Scientist: The target is a histidine-containing phosphotransfer (HPt) domain protein from Larkinella.

Target sequence: MTICSCSTHYSTDNLLNKLDYNRLLQLYADDTDTLATHIELFLNDVMPQFQDLEERIQRLDWTGVTSLTHQLRPWLAMVGLTDLENKLWEIEKEAHNRPAFESLQAQWISFRAKLQQMTFVLGDELQRIK

Starting binder: NNKREEELKEKGKQEALKLFMELLEYILEGGEEKEVDKGLEELLEIPKQYPPKEKAEKHKQSEKRILKYVMKDNKEKAKQ

Modelled complex:
């Protein structure tokens, strides 16, 4: 491996199964109580809505997919899931603009798998800050 | 008495969260910036048992930063 000033730099924020703590600092500063409340809400009330999103994708309801992804994206940001927020934005754009079902379904499967992993990270963070 | 005080704090927490979520939904439905600004002021002015008074300013600033972030992000995404 060659060390150089242009060396490979991974730009994805979820490669290490970590929350985007810079984003969380920007939004909450030292207000961990509000962060905890929002993580609880995400896990209890927002997560089930991703099941509805999957059902809309399966029935090719692209207007419904676009609408629901629009509603859900800020929640991913609010709990520090910046990579997933970006992935959901790509799904939203594709659903709006001539979706190719196979491509969108592949993106969704990848998103869903990562989201499931990150719910454990969120649970751990909730325990740490409560 | 401590039990009743905790129940009132929890009720206030749920009411405050409901109002925050309603304003978030209004932003995402394309609500006008002027009405968002009004909603932020109303949300910050509602007398509540939640959060406790010693934490109220931090909580208000967190809600404000989040709603401003979502509003700004929504505008940027609409240009794409």
């Amino acid at each position: 491996m060659t060390i150089c000033s242009c060396s490979t730099h991974y730009s994805t924020d979820n490669l290490l199964n970590k929350l985007d703590y810079n984003r969380l600092l920007q939004l909450y500063a030292d207000d961990t109580d509000t962060l905890a409340t929002h993580i609880e809400l995400f896990l209890n009330d927002v997560m089930p809505q991703f099941q509805d999103l999957e059902e809309r994708i399966q029935r090719l309801d692209w207007t419904g997919v676009t609408s629901l992804t629009h509603q859900l994206r800020p929640w991913l940001a609010m709990v520090g899931l910046t990579d997933l927020e970006n992935k959901l934005w790509e799904i939203e754009k594709e659903a709006h603009n001539r979706p190719a079902f196979e491509s969108l379904q592949a993106q969704w499967i990848s998103f869903r798998a990562k989201l499931q992993q990150m719910t454990f990270v969120l649970g751990d963070e909730l325990q740490r800050i409560k | 008495n401590n039990k009743r005080e905790e129940e009132l704090k929890e009720k206030g927490k749920q009411e405050a969260l409901k109002l925050f979520m309603e304003l978030l939904e209004y932003i995402l439905e394309g609500g006008e910036e002027k009405e968002v600004d009004k909603g932020l002021e109303e949300l910050l002015e509602i007398p509540k048992q939640y959060p406790p008074k010693e934490k109220a300013e931090k909580h208000k600033q967190s809600e404000k930063r989040i709603l401003k972030y979502v509003m700004k992000d929504n505008k940027e995404k609409a240009k794409q």

The structures and outcomes we discuss are all model predictions, untested by experiment.

Does binding rise after the binder mutations Lys13Ile and Lys77Asn?

Colleague: No, it is predicted to fall. Ile13 gives up the lysine's contact with target Thr37. Asn77 still meets target Trp89 and removes a positive charge near target Arg73, but binder Gln80 loses its hydrogen bond to Trp89. The losses seem to outweigh that relief.

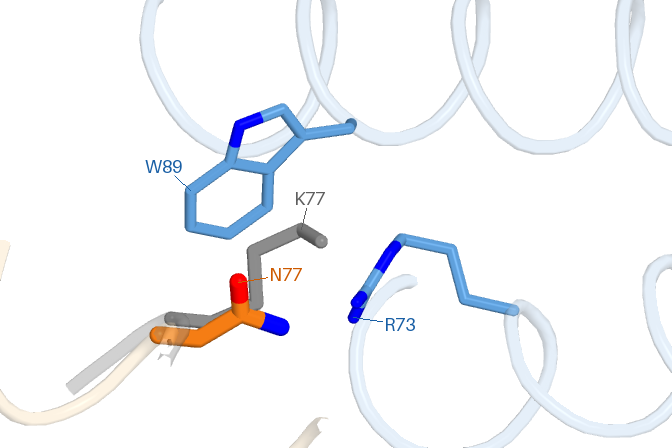
Lys77Asn near target Arg73 and Trp89, with the old side chain gray, the new one orange and target residues blue. Each close-up shows one of several predicted models, with close polar atoms joined by dashes; some don't hold up in repeat predictions, and the text doesn't count them.

Scientist: After Lys13Pro, Arg65Asn, Val70Ala and Lys77Met, does the binder hold more or less avidly?

Colleague: Far less avidly, the model suggests. Arg65 hydrogen-bonds to the target backbone at Gln26, Leu27 and Tyr28, whereas the shorter asparagine reaches only Leu27. Ala70 and Pro13 lose target Pro74 and Thr37, respectively, and proline may strain the first helix. Met77 adds contact with target His70, apparently too little to compensate.

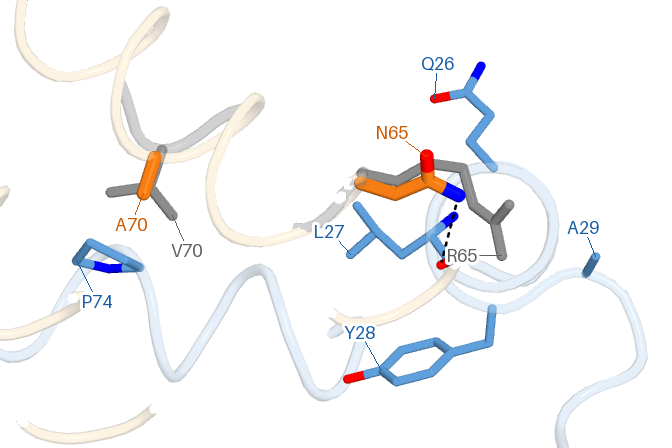
Arg65Asn and Val70Ala with target Gln26, Leu27, Tyr28 and Pro74.

Scientist: Phe20His, Leu28Tyr, Glu29Ile and Tyr69Phe: keep or toss?

Colleague: Toss; predicted binding worsens. His20 trades target His38 and Met78 for Trp75. Tyr28 still touches target His70 but loses the backbone hydrogen bond to it, along with Gln71 and Pro74. Phe69 lacks the hydroxyl that bonds to target Glu85. Position 29 hardly reaches the target either way.

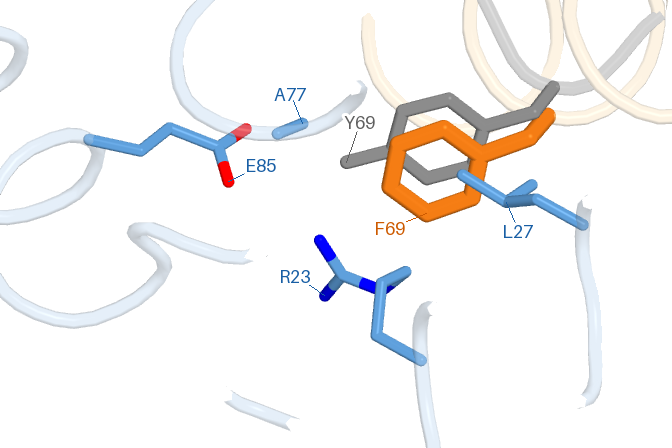
Tyr69Phe among target Arg23, Leu27, Ala77 and Glu85.

Scientist: Would Leu24Phe with Glu25Tyr disrupt binding?

Colleague: No, computed binding looks undisturbed, so the parent stays. Phe24 extends leucine's contact with target Trp75 to Pro74 and Met78, but binder Val70 loses Pro74, perhaps an even exchange. Position 25 goes from grazing target Gln71 to grazing Trp75.

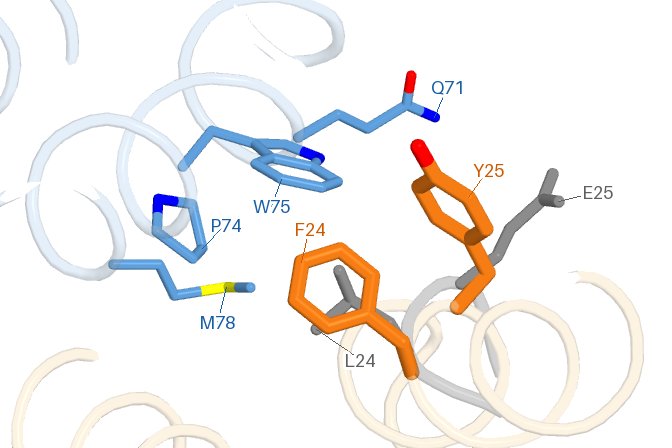
Leu24Phe and Glu25Tyr near target Gln71, Pro74, Trp75 and Met78.

Scientist: Is binding gained or reduced with Phe20Lys, Met21Ile, Leu24Phe and Ile66Phe?

Colleague: Reduced, by prediction. Lys20 hydrogen-bonds to target His38 but abandons Met78, and its charge may suit this greasy patch poorly. Ile21 loses target Leu41, while Phe66 swaps target Tyr28 for Pro74 and Ala77. Binder Leu28 also loses its hydrogen bond. Phe24 was tolerated earlier, making the others likelier causes.

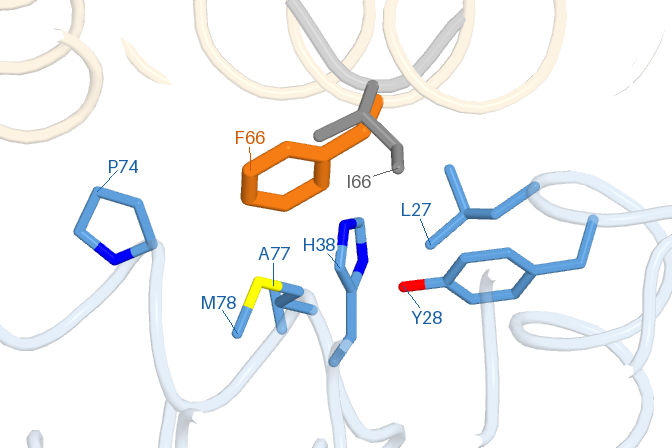
Ile66Phe amid target Leu27, Tyr28, Pro74, Ala77 and Met78.

Scientist: Can you determine whether binding rises after Lys58Tyr and Arg65Leu?

Colleague: It falls steeply in the prediction, and no reliable bound arrangement emerges. In the parent, Lys58 forms a salt bridge with target Asp30, and Arg65 bonds to the target backbone. Tyrosine has no positive charge and leucine's side chain cannot hydrogen-bond, so both anchors are presumably gone.

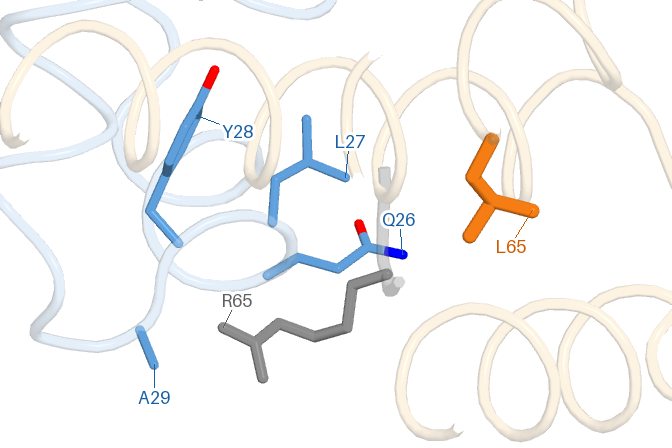
Arg65Leu laid onto the parent's pose, near target Gln26, Leu27 and Tyr28.

Scientist: After Lys13His, Leu28Asp, Lys58Tyr and Lys77Met, is binding more or less avid?

Colleague: Much less avid, the model says, and it cannot place this mutant with confidence. Tyr58 again removes the charge facing target Asp30. Asp28 would put a charge where leucine nestles against target His70, Gln71 and Pro74, which could be costly to bury. The four effects cannot be separated.

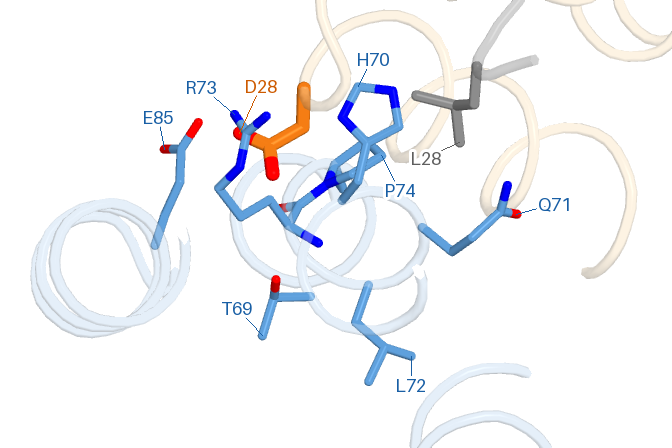
Leu28Asp laid onto the parent's pose, near target His70, Gln71 and Pro74.

Scientist: Keep or toss Lys13Val, Phe20Trp, Leu28Tyr and Lys77Pro?

Colleague: Toss; modelled binding is far worse. Trp20 keeps target Met78 but exchanges His38 for Trp75, and Tyr28 again retains only target His70. Val13 and Pro77 lose target Thr37 and Trp89, respectively. Neighboring binder residues rearrange and let go of target Leu41, so the larger rings may be displacing the first helix.

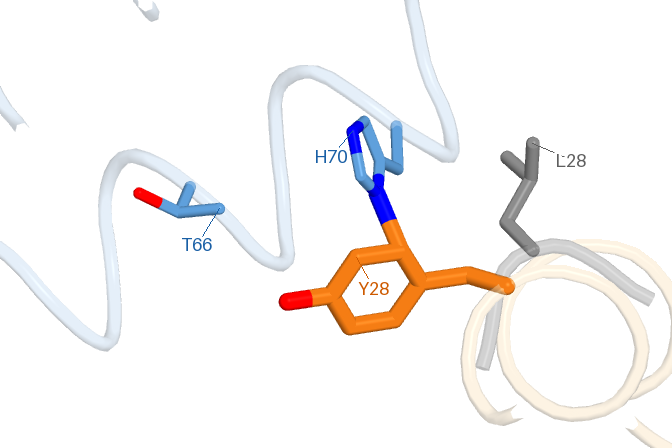
Leu28Tyr near target Thr66 and His70, with the old binder laid onto the new pose.

Scientist: Would Lys58Arg and Ser62His disrupt binding?

Colleague: Yes, severely, according to the prediction. Arg58 keeps the salt bridge to target Asp30 but leaves Asp31. His62 still hydrogen-bonds to Asp31 but loses serine's contact with target Thr34. Binder Lys55 and Arg65 also lose interactions, suggesting that larger side chains crowd this spot even when the chemistry matches.

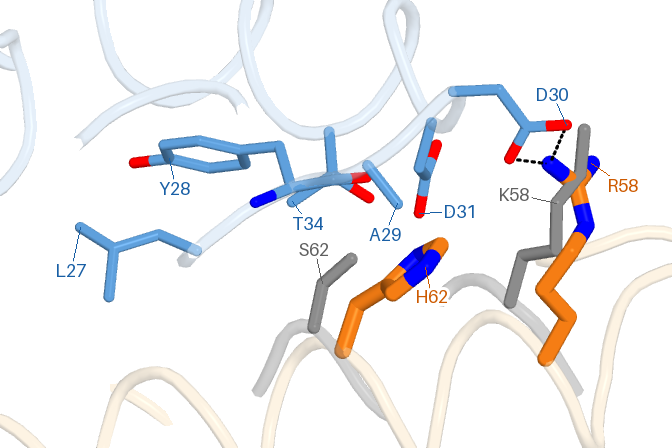
Ser62His and Lys58Arg beside target Asp30, Asp31 and Thr34.

Scientist: Is binding gained or reduced with Asn2Ser and Lys68Met?

Colleague: Gained, in the model, and this mutant becomes the parent. Neither position steadily touches the target, before or after. Elsewhere, binder Tyr50 gains a hydrogen bond to target Thr37 and Ser62 settles against Asp31, while binder Leu17 and Leu28 lose target Leu41 and Gln71, respectively. These contacts offer no clear explanation.

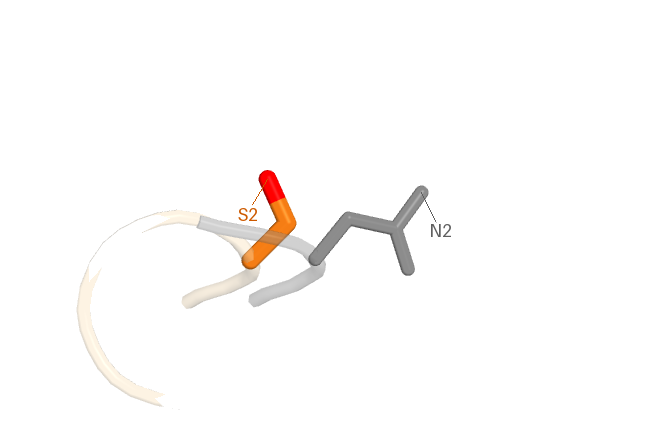
Asn2Ser, with the old binder laid onto the new pose and no target residue close enough to draw.

Scientist: Does binding rise after Leu28Phe and Tyr69Asp?

Colleague: No, it is predicted to drop sharply. Phe28 keeps target His70 and Pro74 but loses the backbone hydrogen bond. Asp69 makes a salt bridge with target Arg23, yet gives up Ala77 and the bond to Glu85. A charge pair probably cannot replace tyrosine's broad ring and hydroxyl.

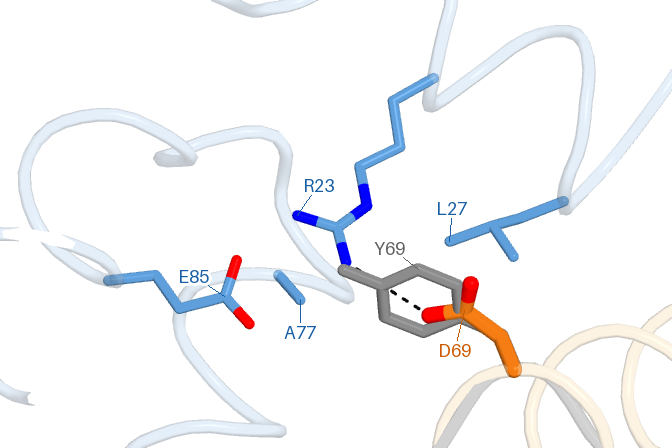
Tyr69Asp among target Arg23, Leu27, Ala77 and Glu85.

Scientist: After Leu17Asn and Lys77Ile, does it bind more or less avidly?

Colleague: Apparently neither; predicted binding is about level, so the parent stays. Position 17 shifts from target Thr37 to Leu41. Ile77 rests against target Trp89 and Arg73 without lysine's repulsion, but binder Tyr69 and Gln80 lose hydrogen bonds, possibly cancelling any benefit.

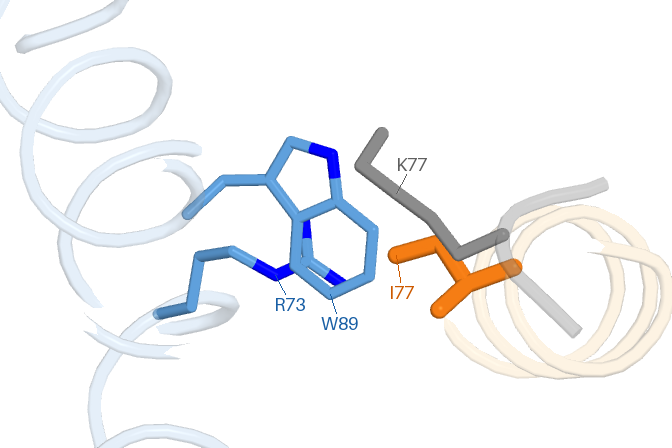
Lys77Ile beside target Arg73 and Trp89.

Scientist: Tyr69Val with Val70Leu: keep or toss?

Colleague: Toss; computed binding worsens greatly. Val69 touches target Gln26 and Leu27 but loses Ala77 and the hydrogen bonds to Arg23 and Glu85. Leu70 moves from target Pro74 to Met78, and binder Asp73 switches its salt bridge from target Arg73 to Arg23. Losing tyrosine again looks costly, though Leu70 may contribute.

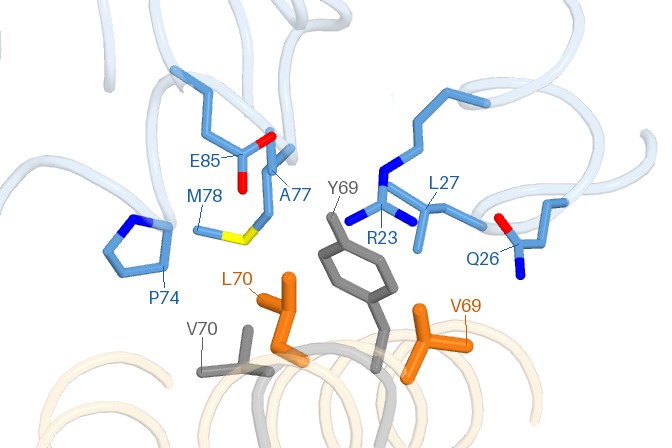
Tyr69Val and Val70Leu with target Arg23, Leu27, Pro74, Met78 and Glu85.

Scientist: Would Met21Arg, Pro47Gln, Glu63Ala and Lys64Arg disrupt binding?

Colleague: No, they greatly enhance predicted binding, giving a new parent. Met21 only brushes target Leu41 and Trp75, whereas Arg21 lies along Leu41 and forms a salt bridge with Asp45. Arginine's long stem and charged tip seem to suit that pairing. The other three new residues make no steady target contact, but could help indirectly.

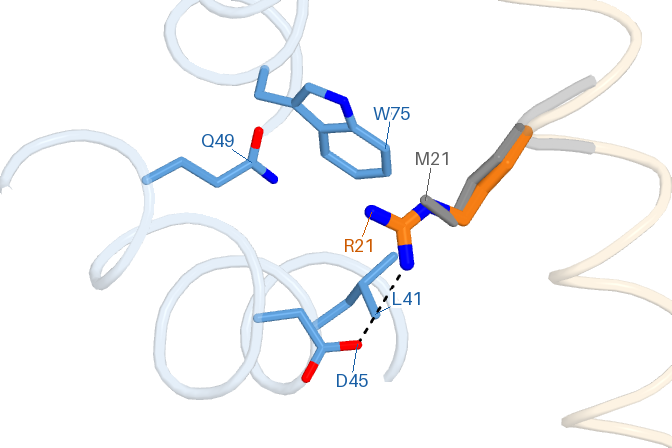
Met21Arg near target Leu41, Asp45, Gln49 and Trp75.

Scientist: Is binding gained or reduced with Lys58Asn and Ser62Phe?

Colleague: Heavily reduced, the model indicates. Asn58 loses the salt bridge to target Asp30. Phe62 touches target Ala29 and Asp31, but loses Thr34 and serine's hydrogen bond to Asp31. Binder Lys55 also loses its salt bridge to target Asp33. This acidic stretch seems to favor lysines beside a small polar residue.

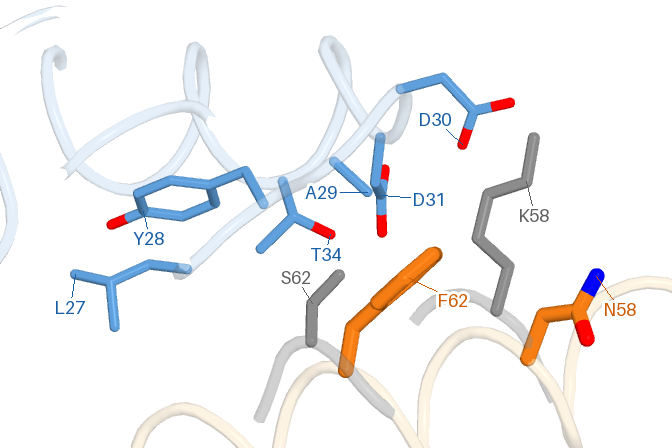
Ser62Phe and Lys58Asn beside target Ala29, Asp30, Asp31 and Thr34.

Scientist: Can you determine whether binding rises after Arg21Ile and Leu28Asn?

Colleague: It stays roughly flat in the prediction, so the parent stands. Ile21 loses the salt bridge to target Asp45 but touches both Leu41 and Trp75, so that bridge may be replaceable. Asn28 loses target Gln71 and Pro74 yet preserves the backbone hydrogen bond to His70, which the aromatic replacements lose.

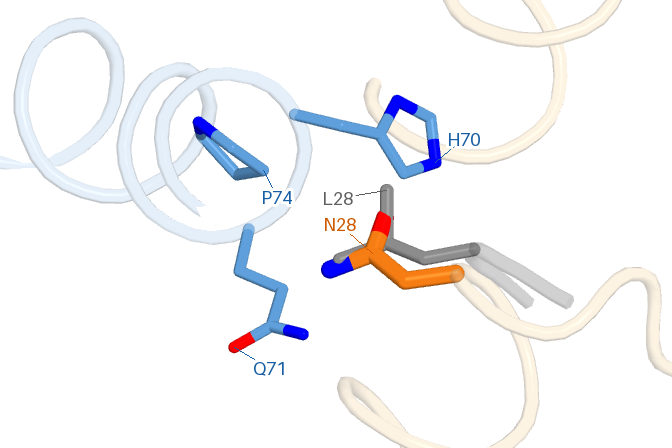
Leu28Asn beside target His70, Gln71 and Pro74.

Scientist: Which design is best overall?

Colleague: The one carrying Asn2Ser, Met21Arg, Pro47Gln, Glu63Ala, Lys64Arg and Lys68Met. It is predicted to bind far better than the start, with a confidently modelled interface.

Final binder: NSKREEELKEKGKQEALKLFRELLEYILEGGEEKEVDKGLEELLEIQKQYPPKEKAEKHKQSARRILMYVMKDNKEKAKQ

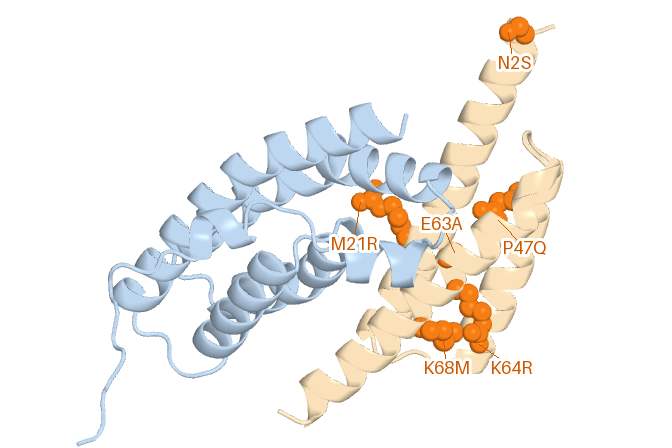
The final complex, with the target pale blue, the binder pale orange and side chains that differ from the start as orange spheres.

Scientist: What does this target want from a binder?

Colleague: The mutations all come in groups, so individual roles are inferred. On the binder's third helix, the predictions favor Lys55 and Lys58 facing target Asp33 and Asp30, a small Ser62 bonding to Asp31, and Arg65 reaching the backbone of Leu27 and Tyr28. Binder Tyr69 supplies a ring and a hydroxyl between target Arg23 and Glu85.

They also favor hydrophobic binder residues, Phe20, Leu24, Ile66 and Val70, over the patch around target Pro74, Trp75 and Met78. Binder position 21 accepts arginine or isoleucine against target Leu41, and position 28 suits leucine or asparagine, preserving the backbone bond to target His70.

The predictions argue against bulk at binder position 62, rings or a negative charge at 28, and replacing Phe20, Lys58, Arg65 or Tyr69.